# Reshaping a minibinder for phosphopantetheine adenylyltransferase

The target is phosphopantetheine adenylyltransferase from Bacteroidota: MKIIGVFPGSFDPFTKGHENIVNRFLPLFDTIYIGVGGNTSKKYMYTLESRIQHIKSIYAKEPTIVVEEYEGLTVDYCKSKKAQYLLRGLRNTTDFNYEKSIALMNKELANIETLFLMTDAELSHLSSTIIREIAKSNGDITAFVTNYSELIIQ

The starting binder has 69 residues in three helices and a short tail: NRERLLEIYEEHLEAYDAAEDAEDDDEYDEAKEKFVEKFREILEALGEDQDSADFVEENFDDVIDYVDW

The two are predicted to dock like this:
């Protein structure tokens, strides 16, 4: 039986924090889907295509990783891929206090298990929101985003 | 039931989107109130106490940053 996980998010952009979590999950899975949310009514900084290509460029030589867009509920995407696990990162106790309840709810709604890894301490302050704020102020994001030049502003 | 929980969760995520898209403090605060309200309803449906929701409300800015971090 294949061990399949889904790592979902908008990834606007995918950060070194996300990268750290995915890389540490890799040895545990036969396939990890990095599901990029494509809600067209939500305003994103980077185009959907470039967000997908950005992540693909990071994992170009890693056959375990499959990068796809998806729409609708994450748990339905998991079922469509026959994934047993949702994969998430936790930066601190605040993240855990929220995410444990969502994980229990997703188990109730769709019988999907959620697995967590704690982020490395040095990456715990990264978020796509903070990085977008830095970029909008013409700040340098290269320290936080691998292959940042793949990203295209809408 | 399961259908009701799904509806609450969808409204919770809509409140998240509203907070992210908010253009002023009034819109943000309104989205925050809805986000926390729906989270409390999720906890009730799961038979959980409200401690996590109190914590989420007190730390809303950090939580909202996490949901799609």
């Amino acid at each position: 039986m294949k061990i399949i996980g889904v790592f979902p998010g908008s990834f606007d952009p995918f950060t070194k924090g996300h990268e750290n979590i995915v890389n540490r999950f890799l040895p545990l899975f036969d396939t990890i889907y990095i599901g990029v949310g494509g809600n067209t009514s939500k305003k994103y900084m980077y185009t959907l295509e470039s967000r997908i290509q950005h992540i693909k460029s990071i994992y170009a030589k890693e056959p375990t990783i499959v990068v796809e867009e998806y729409e609708g509920l994450t748990v339905d995407y998991c079922k469509s891929k026959k994934a047993q696990y949702l994969l998430r990162g936790l930066r601190n106790t605040t993240d855990f206090n929220y995410e444990k309840s969502i994980a229990l709810m997703n188990k109730e709604l769709a019988n999907i298990e959620t697995l967590f890894l704690m982020t490395d301490a040095e990456l715990s302050h990264l978020s796509s929101t903070i990085i977008r704020e830095i970029a909008k102020s013409n700040g340098d994001i290269t320290a936080f985003v691998t292959n940042y030049s793949e990203l295209i502003i809408q | 039931n399961r259908e009701r929980l799904l509806e609450i969760y969808e409204e919770h995520l809509e409140a998240y989107d509203a907070a992210e898209d908010a253009e002023d403090d009034d819109e943000y605060d309104e989205a925050k109130e809805k986000f926390v309200e729906k989270f409390r309803e999720i906890l009730e449906a799961l038979g959980e106490d409200q401690d996590s929701a109190d914590f989420v409300e007190e730390n809303f800015d950090d939580v909202i940053d996490y949901v799609d971090w």

The site centers on the target's helical surface from Thr94 to Leu109, beside strands and loops carrying Ser10, Arg91 and Ser127. All structures and outcomes here are model predictions, and experiments might disagree. Each candidate mutates the current lead, initially the starting binder, and is compared with it.

1. What do F35L, I42L, L46W and W69S mean for binding? The binder's Phe35 rests on the target's Tyr98, Ile42 and Leu46 on its Met105, and Trp69 near its His18. Predicted binding is greatly reduced, and no reliable complex emerges. Removing two aromatic contacts while crowding a third spot may be too much, though the effects cannot be separated.

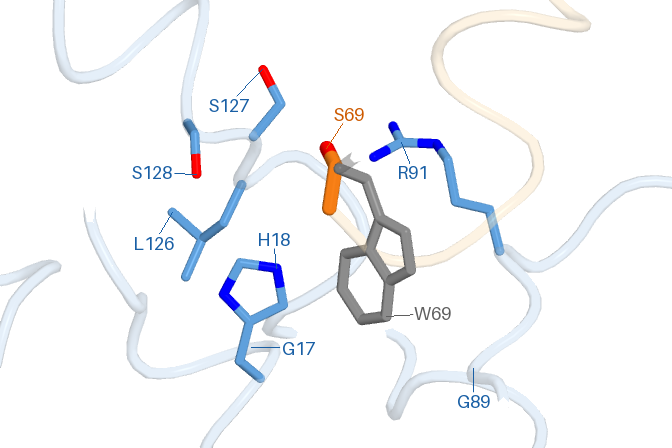
W69S near the target's His18, Gly89 and Arg91, with the old side chain gray, the new one orange and target residues blue. Only one of the repeated predictions is pictured each time, with dashes for its possible hydrogen bonds; the text goes by what most predictions agree on, which may be fewer bonds.

2. Does the binder lose affinity with Y9F, E10H, E48K and V63D? Its Tyr9 and Val63 lie against the target's Met105 and Tyr98, while Glu10 and Glu48 are peripheral. Yes, predicted affinity drops sharply. There is no trustworthy pose to inspect, but a charged aspartate against an aromatic ring is a plausible liability.

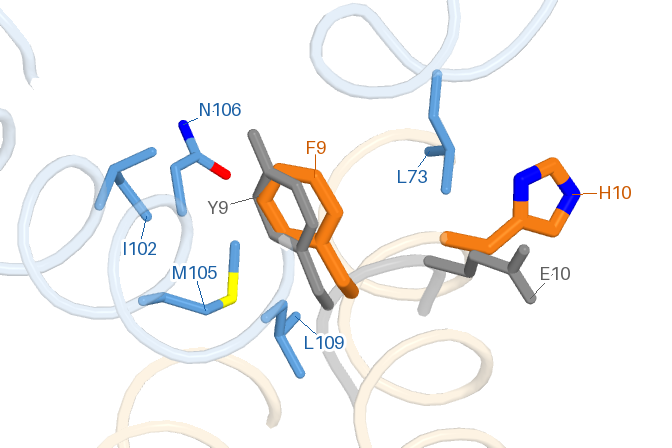
Y9F and E10H with the target's Leu73, Met105 and Asn106.

3. Is binding better with R2I, L5N, H12I and F39W? The binder's Arg2 and Leu5 meet the target's Leu109, and His12 and Phe39 meet its Tyr98, the histidine through a hydrogen bond. No, it is predicted to be far worse, and the binder's placement becomes uncertain. Disturbing both ends of this patch at once may be responsible.

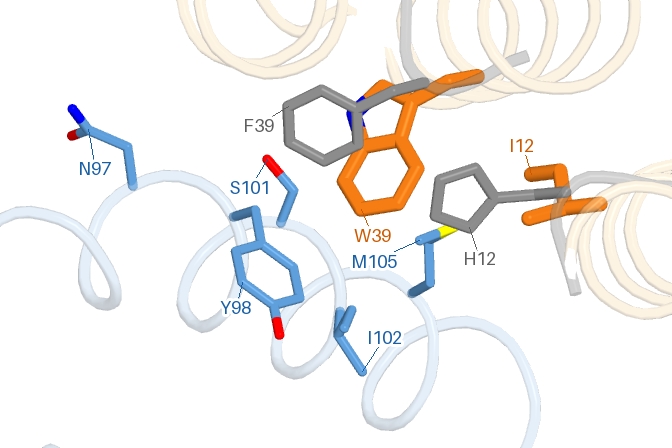
F39W and H12I around the target's Tyr98, Ser101 and Ile102.

4. How would a version with D21Q, I42M, N59D and D65Y compare? The binder's Asp21 and Asn59 hardly reach the target, Ile42 touches the target's Met105, and Asp65 forms a salt bridge with its Arg91. Predicted affinity is lower. The new Met42 adds the target's Ser101 and Ile102, and Tyr65 leans on its Thr129, but this packing may not repay the lost charge pair.

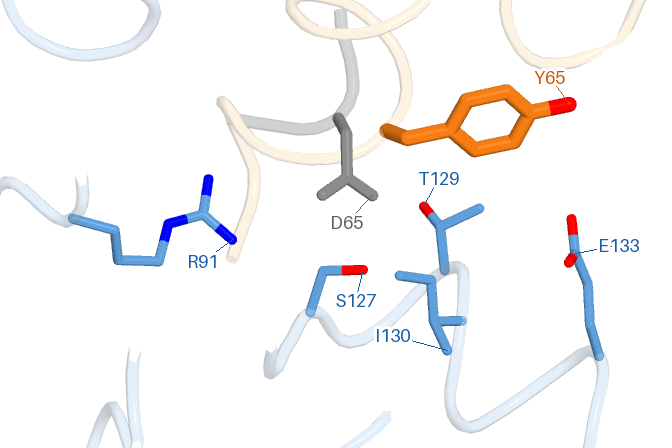
D65Y beside the target's Arg91, Ser127 and Thr129.

5. Does binding survive E10K, D21E, K34M and F55V intact? Of the binder residues replaced, only Phe55 makes substantial contact, with the target's Thr94 and Asn97. Yes, and it is predicted to improve, so all four mutations enter the current lead. Val55 keeps both partners, while the binder's Ser52 now hydrogen-bonds to the target's Asn97 and Asn59 reaches its Thr94. A smaller side chain may let the third helix settle closer, although the other mutations could contribute.

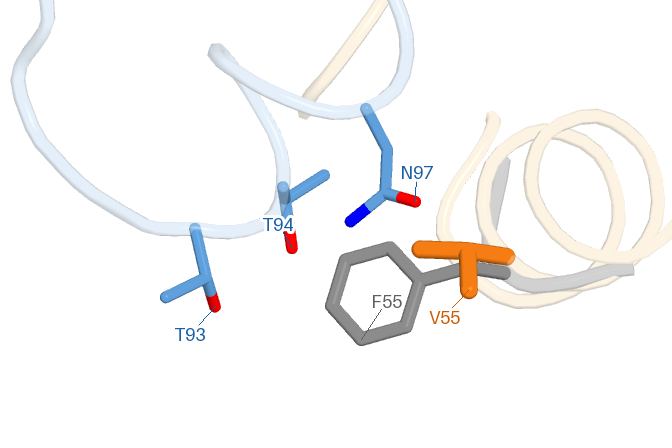
F55V facing the target's Thr93, Thr94 and Asn97.

6. What should we expect from E21D, I42L, E48Q and V55Y? The binder's Glu21 skims the target's Lys43 loop, Ile42 meets its Met105, Glu48 pairs with its Lys100, and Val55 covers its Thr94 and Asn97. Binding is likely to be badly impaired. Tyr55 hydrogen-bonds to the target's Thr94, but the Lys100 salt bridge disappears and the binder's Ser52 leaves Asn97. Restoring a ring may undo the closer fit.

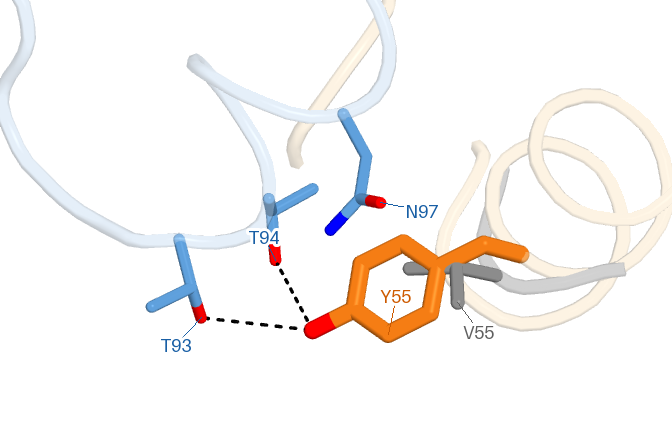
V55Y alongside the target's Thr94 and Asn97.

7. What follows from R2M, E20W, Y66D and W69F? The binder's Arg2 bonds to the backbone of the target's Leu109, Glu20 is marginal, Tyr66 touches the target's Arg91, Asp95 and Glu99, and Trp69 sits by its His18 and Ile21. Modelled binding is reduced and the pose shifts. Asp66 pairs with the target's Arg91 as the binder's Asp65 lets go, and Phe69 moves to the target's Tyr98. The original aromatics probably help position the tail.

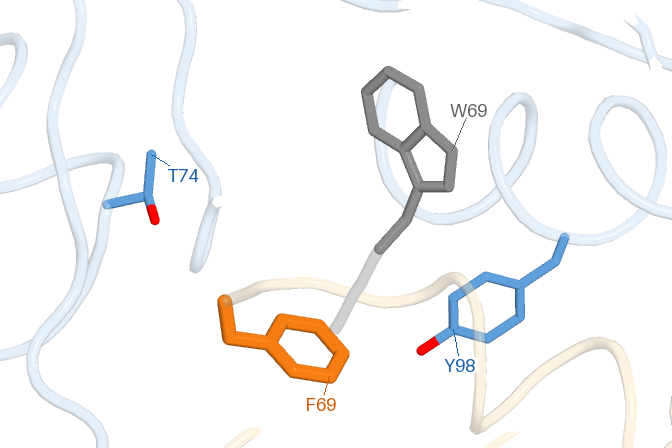
W69F with the target's Thr74 and Tyr98, the old binder overlaid on the new pose.

8. Do R2E, F39L, L46F and E48Q cost affinity? The binder's Arg2 holds the target's Leu109, Phe39 its Tyr98 and Ser101, Leu46 its Leu104, Met105 and Glu108, and Glu48 its Lys100. No, predicted affinity is about the same, and the current lead stays. Leu39 and Phe46 retain their partners, Gln48 hydrogen-bonds to the target's Lys100, and Glu2 makes little contact. These positions look somewhat flexible, unless gains and losses cancel.

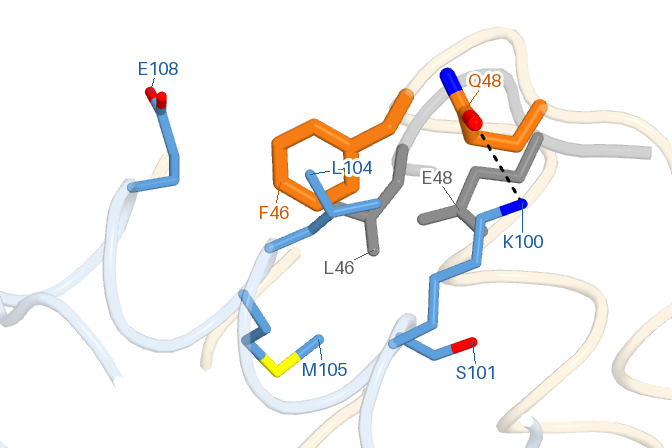
L46F and E48Q near the target's Lys100, Leu104 and Met105.

9. Do L5W, Y9H, D17E and D65E make a tighter binder? Its Leu5 and Tyr9 share the target's Met105, Asp17 hydrogen-bonds to the target's Asn39, and Asp65 engages the target's Arg91, Ser127 and Thr129. No, the prediction is worse. Trp5 gains no partners, His9 loses the target's Leu73, and both glutamates drop the aspartates' polar bonds. Keeping the charge may not be enough when the reach changes.

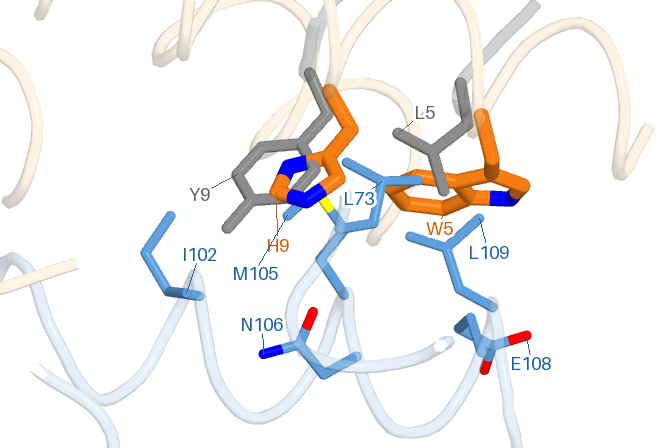
L5W and Y9H against the target's Met105, Glu108 and Leu109.

10. Imagine L5M, L46V, E48K and D65Y together: where would affinity land? The binder's Leu5 and Leu46 both touch the target's Met105 and Glu108, while Glu48 and Asp65 pair with its Lys100 and Arg91. The computed affinity is much lower. Both salt bridges vanish, Met5 keeps only the target's Leu109, and Val46 only its Met105. Thinner packing and lost charge pairing probably compound each other.

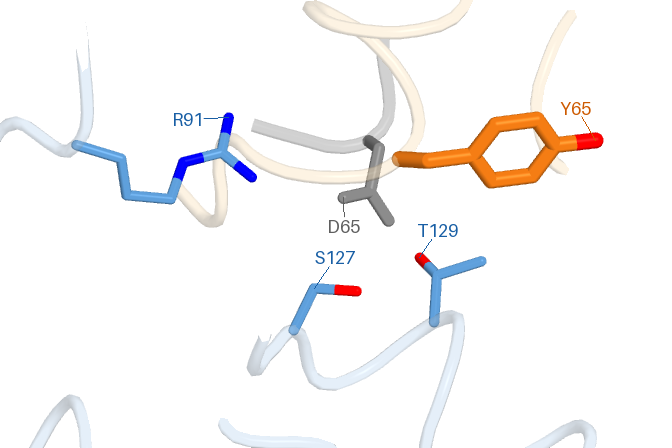
D65Y among the target's Arg91, Ser127 and Thr129.

11. Can binding withstand L13F, E20Q, F35K and L43F? The binder's Phe35 lies on the target's Tyr98, and the other three only brush the surface. No, it is predicted to weaken severely, with no dependable pose. Lysine is a poor substitute for ring packing, and the added phenylalanines might also strain the binder's own fold.

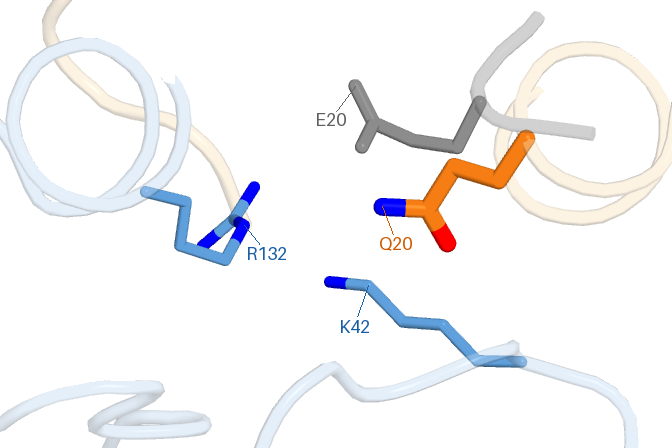
E20Q near the target's Lys42 and Arg132, with the variant superimposed on the earlier pose.

12. What is the outlook for Y9F, E21D, I42L and E48Y? The binder's Tyr9 and Ile42 contact the target's Met105, Glu21 is at the rim, and Glu48 pairs with the target's Lys100. Binding is likely to be much poorer. Phe9 and Leu42 still touch the target's Met105, but the binder's Leu5 slips off it, and Tyr48 trades the salt bridge for the target's Leu104. These modest changes do not fully explain so large a drop.

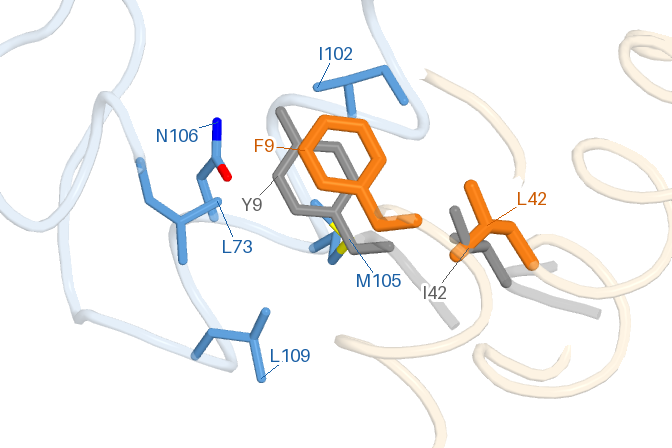
Y9F and I42L around the target's Ile102 and Met105.

13. How do L6W, L43V, S52V and V63I affect binding? The binder's Leu6 touches the target's Leu109, Leu43 grazes its Ser101, Ser52 hydrogen-bonds to its Asn97, and Val63 meets its Tyr98. Predicted binding is enhanced, and the current lead takes all four. Trp6 and Val52 stay against the same partners, and Ile63 spans the target's Thr94 and Tyr98. The binder's Tyr9 gains the target's Ile102 and a hydrogen bond to its Asn106. Better seating of the helices seems likely, with the credit shared.

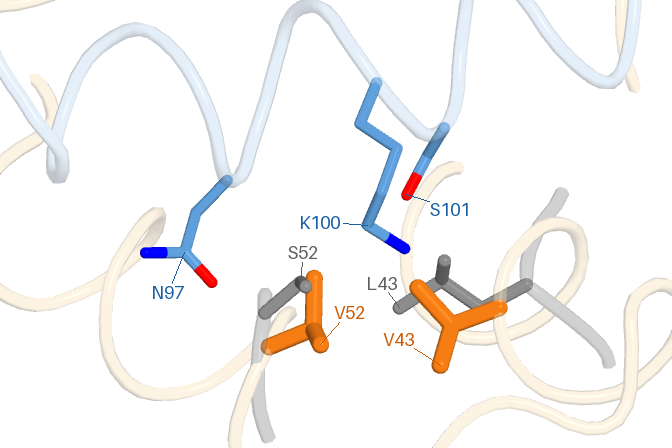
S52V and L43V by the target's Asn97, Lys100 and Ser101.

14. Is affinity lost with L13N, E21D, V52S and V67L? The binder's Leu13 and Glu21 make only glancing contact, while Val52 and Val67 rest on the target's Asn97 and Tyr98. Yes, predicted affinity falls. Ser52 regains its hydrogen bond and Asp21 bonds to the target's Ser41 and Lys42, but the binder's Tyr9 withdraws from the target's Ile102 and Asn106. Exposed hydrogen bonds compete with water and may be worth less than that packing.

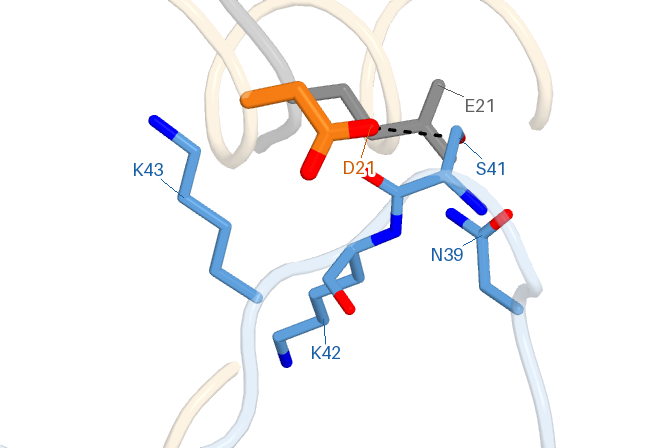
E21D beside the target's Asn39, Ser41, Lys42 and Lys43.

15. Does the binder hold on better with R2Y, E20K, L46Y and V56L? Its Arg2 bonds to the target's backbone at Glu108 and Leu109, Glu20 is free, Leu46 covers the target's Ser101, Leu104 and Met105, and Val56 its Asn97 and Tyr98. No, the model rates it far worse. Tyr46 exchanges the target's Ser101 for Glu108, Leu56 loses its Asn97, and Lys20 approaches its Arg132. Charge repulsion and a looser third helix could both matter.

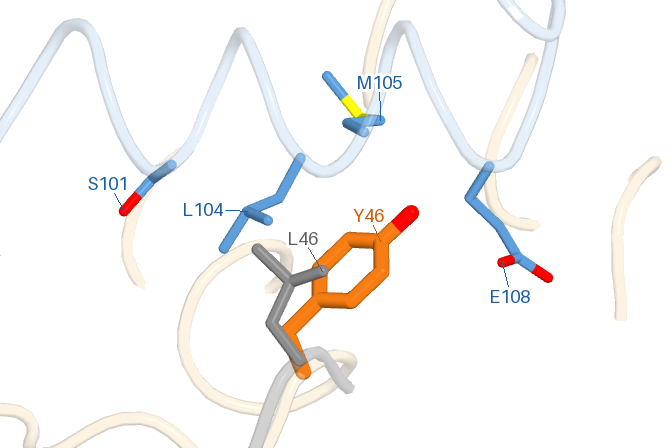
L46Y with the target's Ser101, Leu104, Met105 and Glu108.

16. How would a binder carrying H12G, F35L, V52I and D62N measure up? At present His12 and Phe35 flank the target's Tyr98, Val52 touches its Asn97, and Asp62 pairs with its Arg91. Expected affinity is far lower. Ile52 keeps its partner, but neither Gly12 nor Leu35 holds the target, and Asn62 cannot form the salt bridge. Uncovering the target's Tyr98 is a likely cost, and glycine may also destabilize the helix.

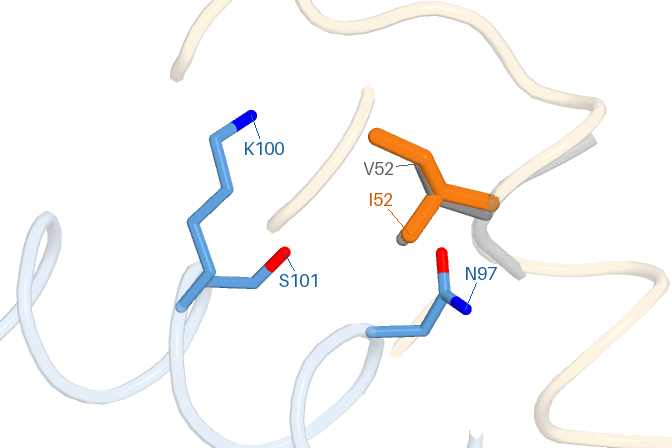
V52I next to the target's Asn97, Lys100 and Ser101.

17. Does binding come through W6L, L13N, A19L and I42L unharmed? The binder's Trp6 and Ile42 touch the target's Leu109 and Met105, while Leu13 and Ala19 offer little or no contact. No, it weakens greatly in the prediction. The mutated positions keep their partners, yet the binder's Tyr9 loses the target's Ile102 and its bond to Asn106. The cause may be indirect, through how the first helix sits.

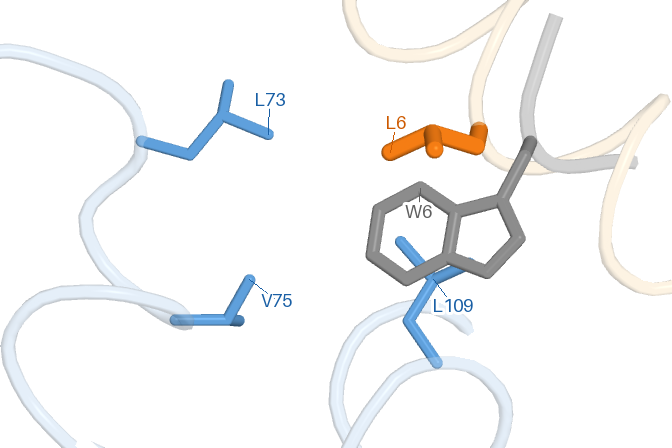
W6L near the target's Leu73, Val75 and Leu109.

18. What is the forecast for K10E, H12L, E48I and V55D? The binder's Lys10 is peripheral, His12 bonds to the target's Tyr98, Glu48 to its Lys100 and Ser101, and Val55 packs against its Thr94 and Asn97. Binding is likely to be heavily impaired, and the pose moves. Asp55 hydrogen-bonds to both partners, but Leu12 scarcely reaches the target's Tyr98 and Ile48 offers only packing. The polar and nonpolar groups seem to have swapped into less suitable places.

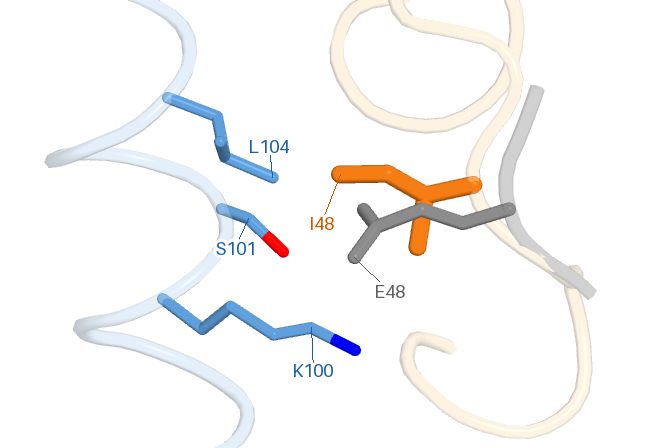
E48I by the target's Lys100, Ser101 and Leu104.

19. What happens to binding with L5I, Y9H, V52F and V55L? The binder's Leu5 touches the target's Leu109, Tyr9 spans its Ile102, Met105, Asn106 and Leu109, and both valines meet its Asn97. Predicted binding is greatly reduced. Ile5 adds the target's Met105, but His9 keeps only that residue, Phe52 turns to the target's Lys100, and Leu55 nearly loses contact. Histidine is probably too short here, and the valine replacements too bulky.

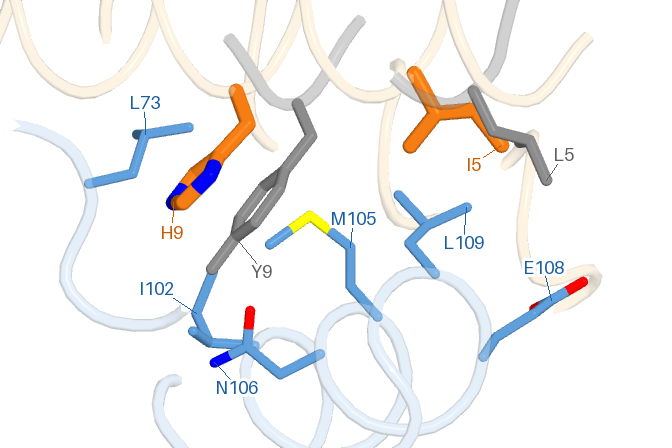
Y9H and L5I facing the target's Ile102, Met105, Asn106 and Leu109.

The best design overall is candidate 13, which carries L6W, E10K, D21E, K34M, L43V, S52V, F55V and V63I. It is predicted to bind far better than the start, with a confidently modelled interface.

Its sequence is: NRERLWEIYKEHLEAYDAAEEAEDDDEYDEAKEMFVEKFREIVEALGEDQDVADVVEENFDDIIDYVDW

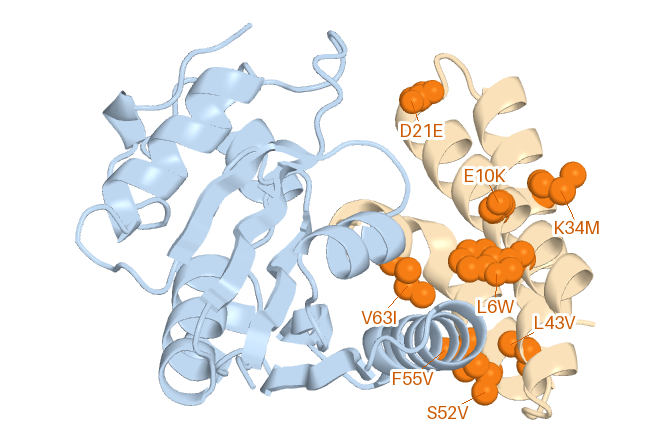
The final complex, with the target pale blue, the binder pale orange and side chains that differ from the start as orange spheres.

So what does this target want? Since mutations always came in groups, the answer rests on patterns. Above all, the predictions favor covering the target's Tyr98, using the binder's His12, Phe35, a hydrophobic residue at 39, Val56, Ile63 and Val67. Along the target's Ile102 to Leu109 stretch, they favor Tyr9, whose ring packs while its hydroxyl can hydrogen-bond, supported by Leu5, Trp6, Ile42 and leucine or perhaps phenylalanine at 46. Near the target's Thr94 and Asn97, compact valines at binder positions 52 and 55 fare best.

At the edges, the predictions favor Glu48, or possibly glutamine, opposite the target's Lys100, and a tail region that retains Asp62, Asp65, Tyr66 and Trp69, with Asp62 pairing with the target's Arg91. They disfavor lysine facing the target's basic residues, extra bulk at binder positions 52 and 55, and hydrogen bonds gained at the expense of central packing. Every candidate that replaced the binder's Tyr9, His12, Phe35 or Ile42 fared worse, so these are the residues to leave in place.